How does a small protein grip a surface that is oily and charged at once? Covering a nonpolar patch releases water, which helps, but covering a carboxylate is costly unless something takes the water's place. That was the problem posed by our target, a C-type lectin domain-containing protein from Panagrolaimus davidi, where a helix mixed hydrophobic side chains with glutamates and had loops on either side.

The target sequence was: MISTTVVYAVPECPTGMLQYPPVPPAKCYAFITTLATFSQALDDCRNASQDLSSIHDAFINMVLEGEGEFSFRETDTFWIGANSLTKNWTWTDGSKVDFSDWKRGANLGVLNQCGVMNTRTGLWDMIACNETRPYICASDLFE

We began with this 63-residue minibinder: LHFQMPNQDFESEAERQEVIFLARDLIRHFRRRRAMLRPGSPNSRGTSARIAILEKVLAHAEA

Modelled complex:
Amino acid sequence: MISTTVVYAVPECPTGMLQYPPVPPAKCYAFITTLATFSQALDDCRNASQDLSSIHDAFINMVLEGEGEFSFRETDTFWIGANSLTKNWTWTDGSKVDFSDWKRGANLGVLNQCGVMNTRTGLWDMIACNETRPYICASDLFE
Amino acid sequence: LHFQMPNQDFESEAERQEVIFLARDLIRHFRRRRAMLRPGSPNSRGTSARIAILEKVLAHAEA
Repeated sequence: MISTTVVYAVPECPTGMLQYPPVPPAKCYAFITTLATFSQALDDCRNASQDLSSIHDAFINMVLEGEGEFSFRETDTFWIGANSLTKNWTWTDGSKVDFSDWKRGANLGVLNQCGVMNTRTGLWDMIACNETRPYICASDLFE
Repeated sequence: LHFQMPNQDFESEAERQEVIFLARDLIRHFRRRRAMLRPGSPNSRGTSARIAILEKVLAHAEA
């Protein structure tokens, strides 16, 4: 199967990344199938001038869940940028915490945890940050 | 499959049109993905469930 890439004058995400929303202002999402600890995943994203993905509405949550299910065949969960490595739950990219989709019963008072999303439900859970999972890197549109 | 429904009482026409645009785009996106999957597979069924939710969102926003 041969894929044709069209280069536009307007900014767009590199081939292989998901652009969302479809029009600017938008972000580019890379779905990384390599299993990594949270800190390894964050370093990998940042080495590519991205960050672990933050999530700010239900539409992006469904997109990431669906693409995660498509991309991450061997695991049920993947890292997102949510973490309680400081005193509060934050996004690694520093964005406002203005949306969440934690599974029922998640205990947000437990610190030193890292956030994952379930590929089948879209609900978030917290796990030990030294576990290994695939992950999603996100950035603003390049260039 | 969990989806937090957007506010059903839109605050503005601009918000309503944005929801319509995003829902239409995502339905198109997931239809493309489903075409790449074996019919009836778990992934295909999950993708169909996402489309169904978005169709309800779209219908409400267009009402």

All the structures and binding effects here were inferred by computation, and none was observed in an experiment.

The binder met the target with an N-terminal loop and two helices. Each variant was compared with the parent sequence, meaning the best design up to that point. Mutations came in pairs, always in the binder, so we could not cleanly credit or blame either one.

## Variant 1: positions 3 and 50

Phe3Leu/Arg50Ser gave a much lower predicted affinity. In the binder's loop, Phe3 had covered target Ala58, Phe59 and Met62. Arg50, in the second helix, had lain across target Met62 and Gly66 and formed salt bridges with Glu65 and Glu69. The variant could not be placed reliably, plausibly because leucine covers less surface and serine has neither arginine's reach nor its charge.

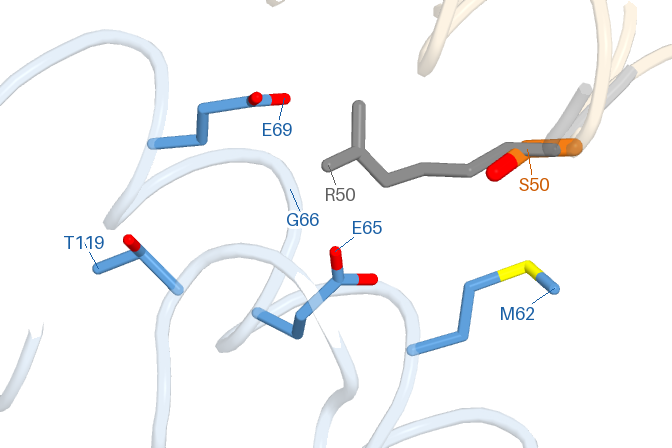
Arg50Ser overlaid on the parent's pose near target Met62, Glu65 and Glu69, with the old side chain gray, the new one orange and target residues blue. These views use one predicted model apiece and draw its polar contacts as dashes; the text goes by what most predictions agree on, which may be fewer bonds.

## Variant 2: positions 4 and 43

With Gln4Tyr/Asn43His, predicted affinity fell sharply. The binder's Gln4 had touched target Phe99 and hydrogen-bonded to Asp101 and the Ser100 backbone, while its Asn43 had rested against target Glu69. No dependable binding arrangement emerged. Perhaps a rigid tyrosine ring could not reproduce the bonding geometry of glutamine's amide.

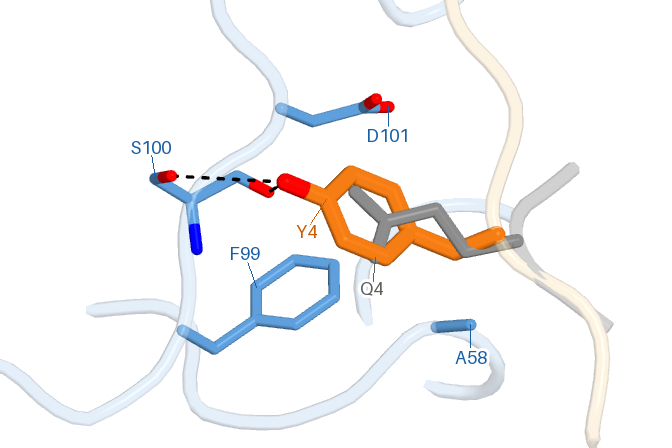
Gln4Tyr beside target Phe99, Ser100 and Asp101.

## Variant 3: positions 29 and 50

Predicted affinity was far lower for His29Lys/Arg50Leu. His29, in the binder's first helix, had hydrogen-bonded to target Glu67. Lysine might in principle pair with that glutamate, and leucine might cover target Met62, but the complex was too uncertain to show either. Leucine offered no charge to target Glu65 and Glu69, one likely cost.

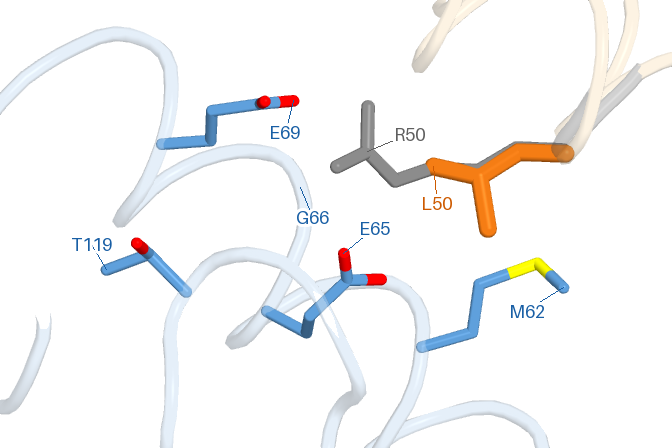
Arg50Leu superimposed on the parent's pose, near target Met62, Glu65 and Glu69.

## Variant 4: positions 6 and 29

Pro6Phe/His29Asp lowered predicted affinity substantially. The binder's Pro6, a loop residue, had made no lasting contact, whereas its His29 had bonded to target Glu67. Aspartate would set one carboxylate against another there. That repulsion was a reasonable suspect, although we had no trustworthy model of the complex to check.

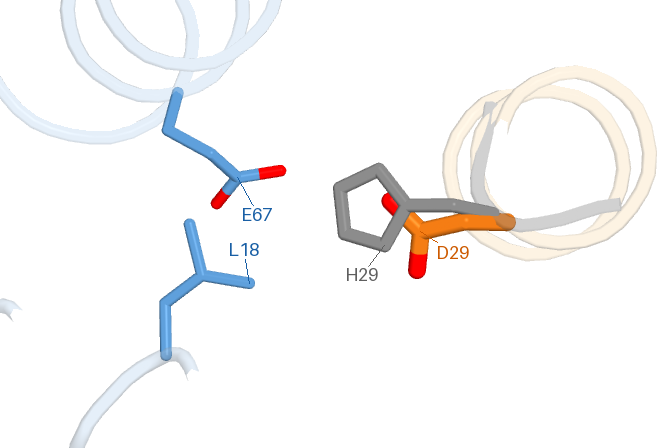
His29Asp laid onto the parent's pose, with target Leu18 and Glu67.

## Variant 5: positions 21 and 50

For Phe21Ala/Arg50Asn, predicted affinity was much lower, and the binder's placement was unresolved. Phe21, on its first helix, had leaned against Pro22 and Val23 in a target loop, and alanine would leave much of that surface uncovered. Asparagine at 50 was polar, but short and neutral, so it probably could not replace arginine between the target's glutamates.

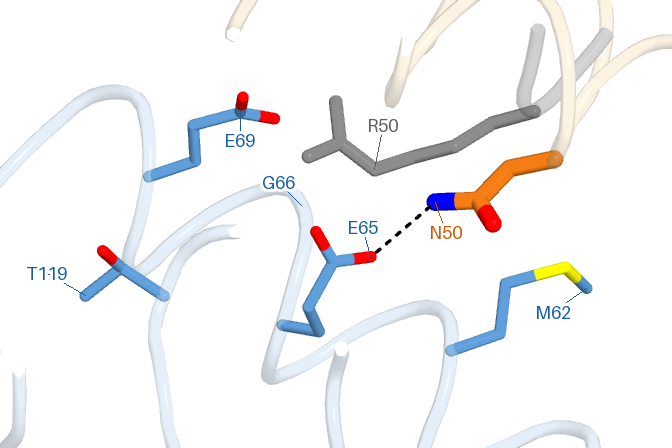
Arg50Asn near target Met62, Glu65 and Glu69.

## Variant 6: positions 42 and 50

Pro42His/Arg50Trp brought a large drop in predicted affinity. Pro42, in the binder's second helix, had only grazed target Glu69. Tryptophan supplied plenty of bulk at 50, yet no convincing complex formed. Like serine, leucine and asparagine, it lacked a positive charge, which suggested that filling the space was not enough.

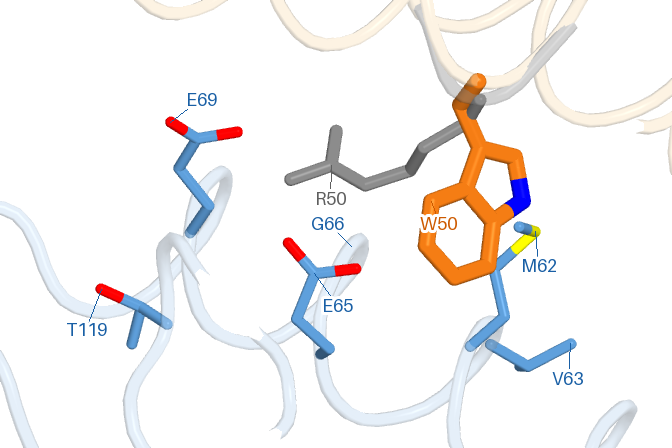
Arg50Trp overlaid on the parent's pose, beside target Met62, Glu65, Gly66 and Glu69.

## Variant 7: positions 19 and 22

Predicted affinity dropped steeply with Val19Leu/Leu22Gly. Both original side chains had reached from the binder's first helix to target Phe59. Glycine removes a side chain altogether and tends to loosen a helix, and the larger leucine at 19 may not have made up for it. The new contacts could not be assigned reliably.

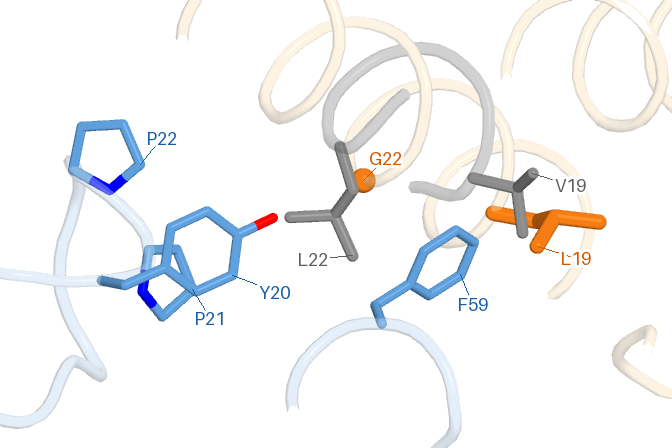
Val19Leu and Leu22Gly near target Tyr20, Pro22 and Phe59.

## Variant 8: positions 37 and 43

Leu37Phe/Asn43Asp had a lower predicted affinity. In the loop between the binder's helices, Phe37 met target Phe70 as leucine had. Binder Asp43 exchanged its predecessor's contact with target Glu69 for a salt bridge with target Arg73, while binder Val19 lost touch with target Phe59. So a new salt bridge did not guarantee a gain. The lost packing, or an added acid near Glu69, may have outweighed it.

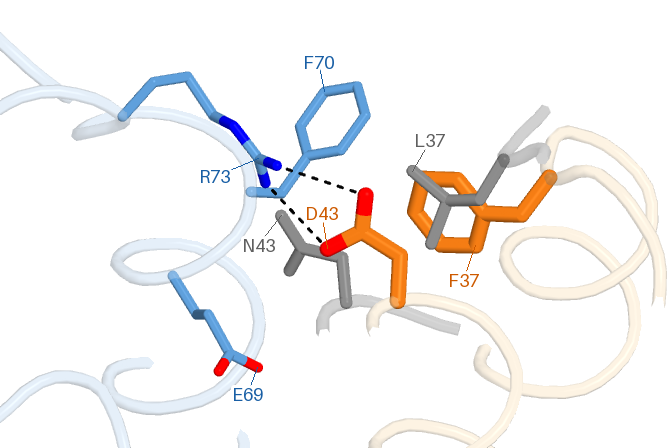
Leu37Phe and Asn43Asp with target Glu69, Phe70 and Arg73.

## Variant 9: positions 6 and 46

Pro6Phe/Gly46Arg had a higher predicted affinity. Gly46, in the binder's second helix, had hardly reached target Glu69. Arginine formed a salt bridge with it and also lay against target Arg120. Binder Phe6 settled on target Ala58 and Phe59, where proline had made no steady contact.

The binder's loop adjusted too: Met5 gained target Ala58, Phe3 released target Phe59 and Met62, and His2 lost a backbone hydrogen bond to target Thr121. A ring on the oily patch and a cation by the acid could both have helped. Since Pro6Phe was tolerated here, His29Asp looked the likelier problem in variant 4. This variant became the parent sequence, carrying Phe6 and Arg46 forward.

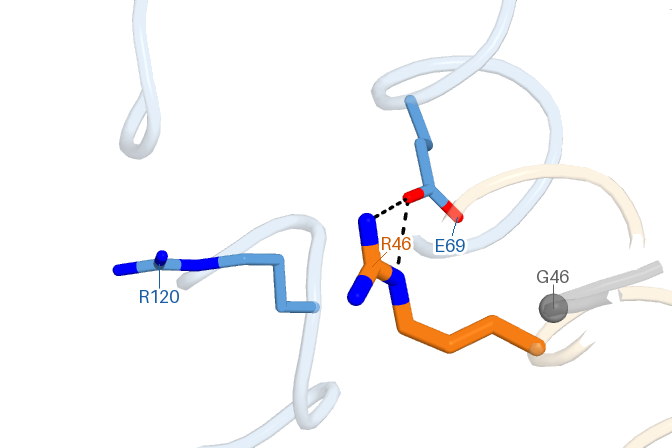
Gly46Arg beside target Glu69 and Arg120.

## Variant 10: positions 26 and 46

With Leu26Ile/Arg46Tyr, predicted affinity was far below that of the new parent sequence, and the binding geometry was uncertain. Leu26, in the binder's first helix, had touched target Val63. Isoleucine branches closer to the backbone and may have fitted less well. Tyrosine at 46 could not maintain the salt bridge to target Glu69.

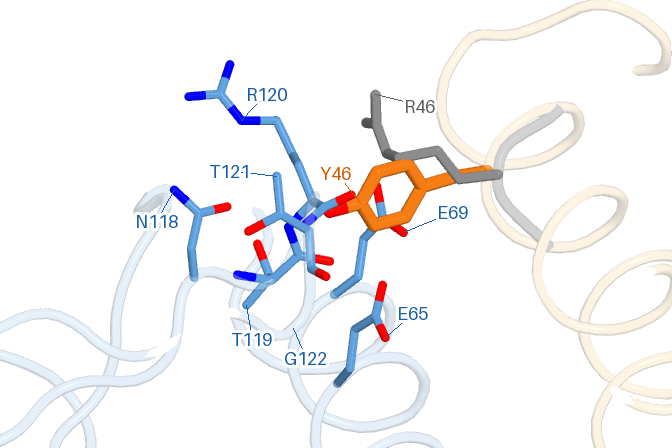
Arg46Tyr superimposed on the parent's pose, near target Glu65, Glu69 and Arg120.

## Variant 11: positions 30 and 46

Phe30Asn/Arg46Tyr left predicted affinity much lower. Phe30, on the binder's first helix, had covered target Met62 and Gly66. A target glycine leaves room for a ring to approach the helix, and a small polar amide would fill that space poorly. With the charge at 46 also gone and no credible complex to inspect, either loss could have been responsible.

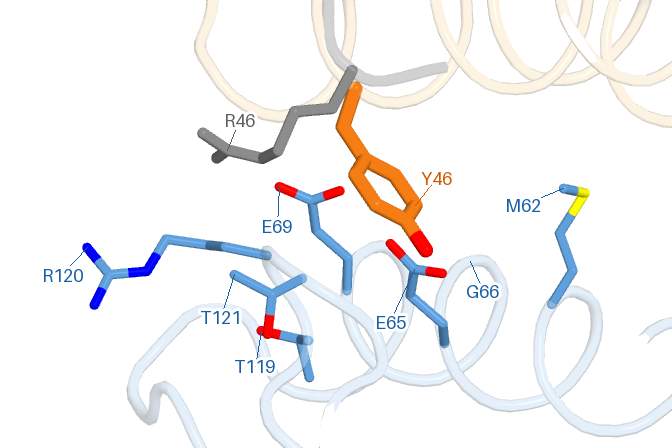
Arg46Tyr laid onto the parent's pose, among target Glu65, Glu69, Thr119 and Arg120.

## Variant 12: positions 30 and 37

Predicted affinity fell a long way for Phe30Met/Leu37Asn, which found no well-defined position on the target. Methionine kept binder position 30 nonpolar, but lacked the flat ring that had lain over target Met62 and Gly66. Asparagine replaced the leucine that had met target Phe70. Both mutations probably weakened hydrophobic packing.

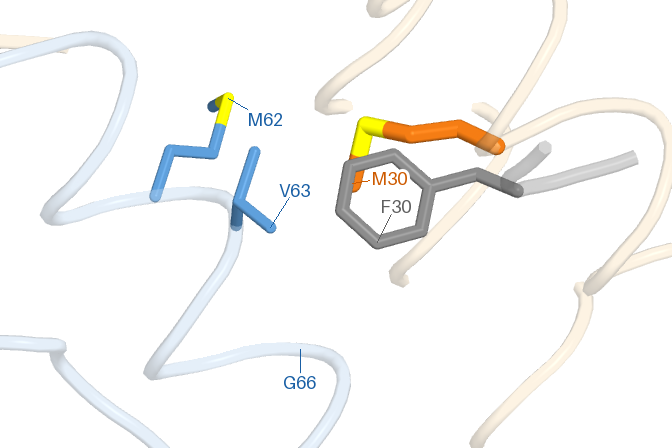
Phe30Met near target Met62, Val63 and Gly66.

## Variant 13: positions 5 and 43

Met5Arg/Asn43Val raised predicted affinity. Met5, in the binder's loop, had touched target Ala58 and Phe99, whereas arginine reached target Asp101 and formed a salt bridge. Valine at 43 stayed against target Glu69, as asparagine had.

Elsewhere, binder His2 gained contact with target Thr121 and binder Leu26 with target Met62, while binder Leu22 and Met36 let go of target Tyr20 and Phe70, respectively. The new charge pair was the most visible explanation, though valine may have contributed. Arg5 and Val43 joined Phe6 and Arg46 in the parent sequence.

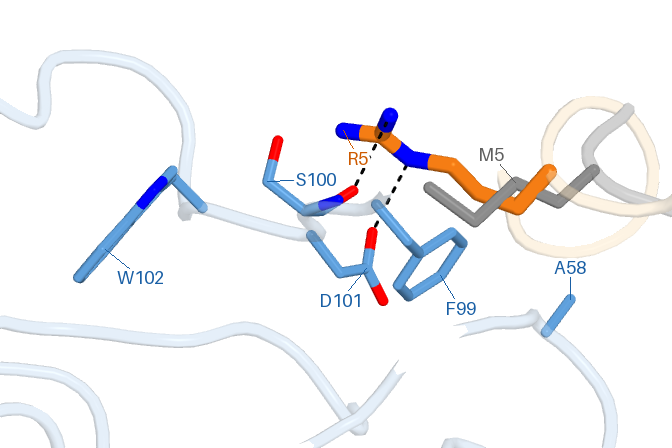
Met5Arg with target Ala58, Phe99 and Asp101.

## Variant 14: positions 46 and 50

For Arg46Trp/Arg50Glu, predicted affinity was far lower. Both binder arginines had paired with target Glu69, and Arg50 had also engaged target Glu65 and the Thr119 backbone. Tryptophan removed a like charge from beside target Arg120, but glutamate brought a negative one to the acidic patch. Lost salt bridges and new repulsion could explain why no reliable complex appeared.

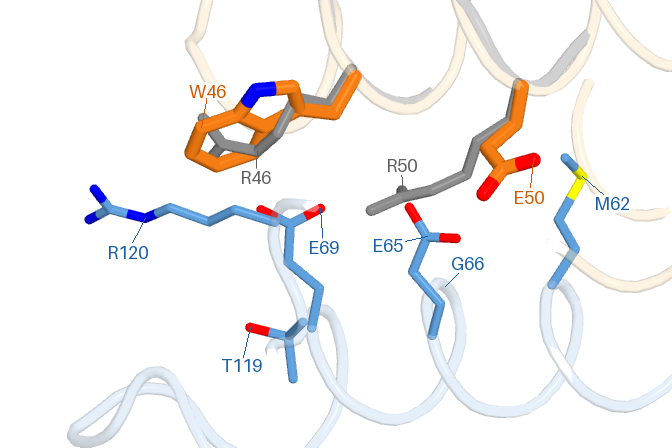
Arg46Trp and Arg50Glu overlaid on the parent's pose, near target Glu65, Glu69 and Arg120.

## Variant 15: positions 33 and 54

Arg33Tyr/Leu54Met reduced predicted affinity greatly. On the binder's first helix, Tyr33 kept arginine's contact with target Phe70 but lost the salt bridge to Glu67. On the second, Met54 touched target Phe59 and Met62 just as leucine had. Binder His2 also left target Thr121, and binder Arg5 lost its packing against target Asp101. With packing retained at both mutated sites, the missing charge was a plausible cause.

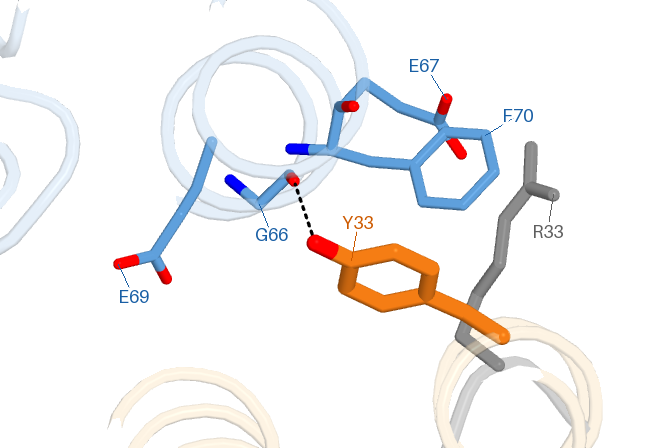
Arg33Tyr beside target Glu67 and Phe70.

## Variant 16: positions 6 and 30

Predicted affinity was much lower with Phe6Met/Phe30Tyr. Binder Phe6 had by now spanned target Ala58, Phe59 and Met62, but methionine reached only Phe59. Binder Tyr30 kept target Met62 and Gly66, adding Phe70 and a hydrogen bond to the Met62 backbone.

In the binder's loop, His2 moved from target Thr121 to Phe99 and Asp101, Phe3 met target Ala58, and Arg5 fitted less closely against target Asp101. Thinner cover at position 6, or the cost of burying a hydroxyl at 30, may have outweighed the added contacts.

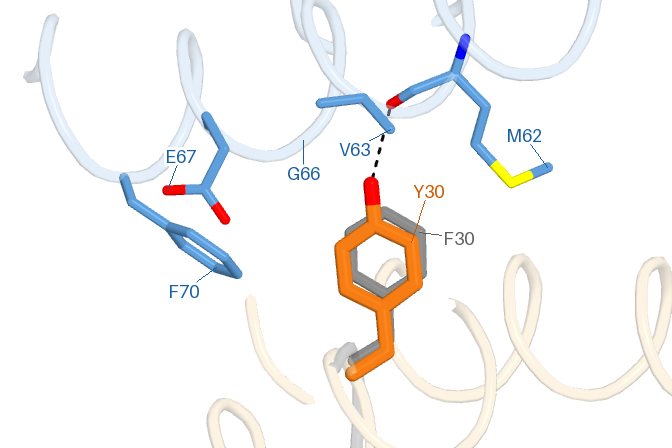
Phe30Tyr with target Met62, Gly66 and Phe70.

## Variant 17: positions 5 and 26

Arg5Lys/Leu26Tyr resulted in a far lower predicted affinity. Lysine preserved the charge at binder position 5, yet only brushed target Ala58 and Asp101, without the salt bridge. Binder Tyr26 kept target Val63 but traded Met62 for Tyr20, and binder His2 lost its packing against target Thr121. Arginine's longer reach and broad guanidinium group may have mattered, as may leucine's compact fit.

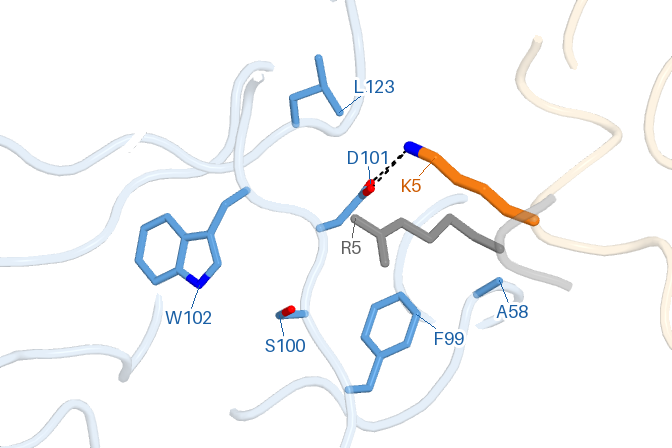
Arg5Lys near target Ala58, Phe99 and Asp101.

## What the target asked of a binder

The best design overall was variant 13, carrying Met5Arg/Pro6Phe/Asn43Val/Gly46Arg. Its predicted affinity was far higher than that of the starting design, and its interface was modelled with confidence.

Its sequence was: LHFQRFNQDFESEAERQEVIFLARDLIRHFRRRRAMLRPGSPVSRRTSARIAILEKVLAHAEA

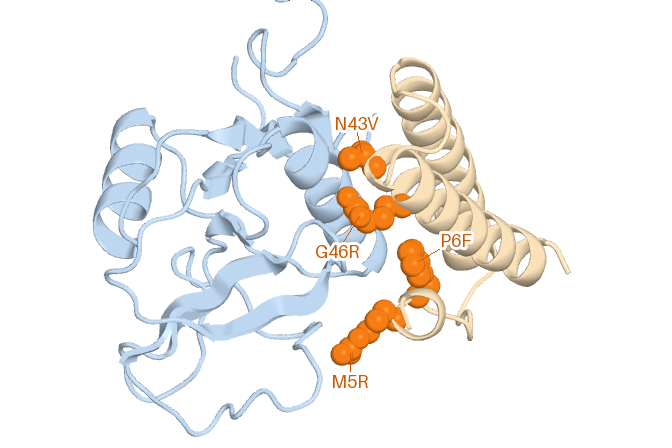
The final complex, with the target pale blue, the binder pale orange and the side chains that differ from the start as orange spheres.

Bearing in mind that no mutation was tested alone, the predictions favored a nonpolar center with positive charges around it. The target's Ala58, Phe59, Met62, Val63 and Gly66 were covered by the binder's phenylalanines at 6 and 30 and its aliphatic residues at 19, 22, 23, 26, 53 and 54. At the edges, binder Phe21 met target Pro22 and Val23, and binder Leu37 met target Phe70.

For the target's acids, the predictions favored arginine: at binder position 5 for Asp101, 33 for Glu67, 46 for Glu69, and 50 for both Glu65 and Glu69. Binder His29 added a hydrogen bond to target Glu67, and a neutral valine was accommodated at 43.

They argued against putting acids beside those glutamates, replacing the arginines with neutral residues, and stripping away nonpolar side chains. Even lysine for arginine, or tyrosine for phenylalanine, appeared only in variants with much lower predicted affinity, so shape seemed to matter along with charge and hydrophobicity.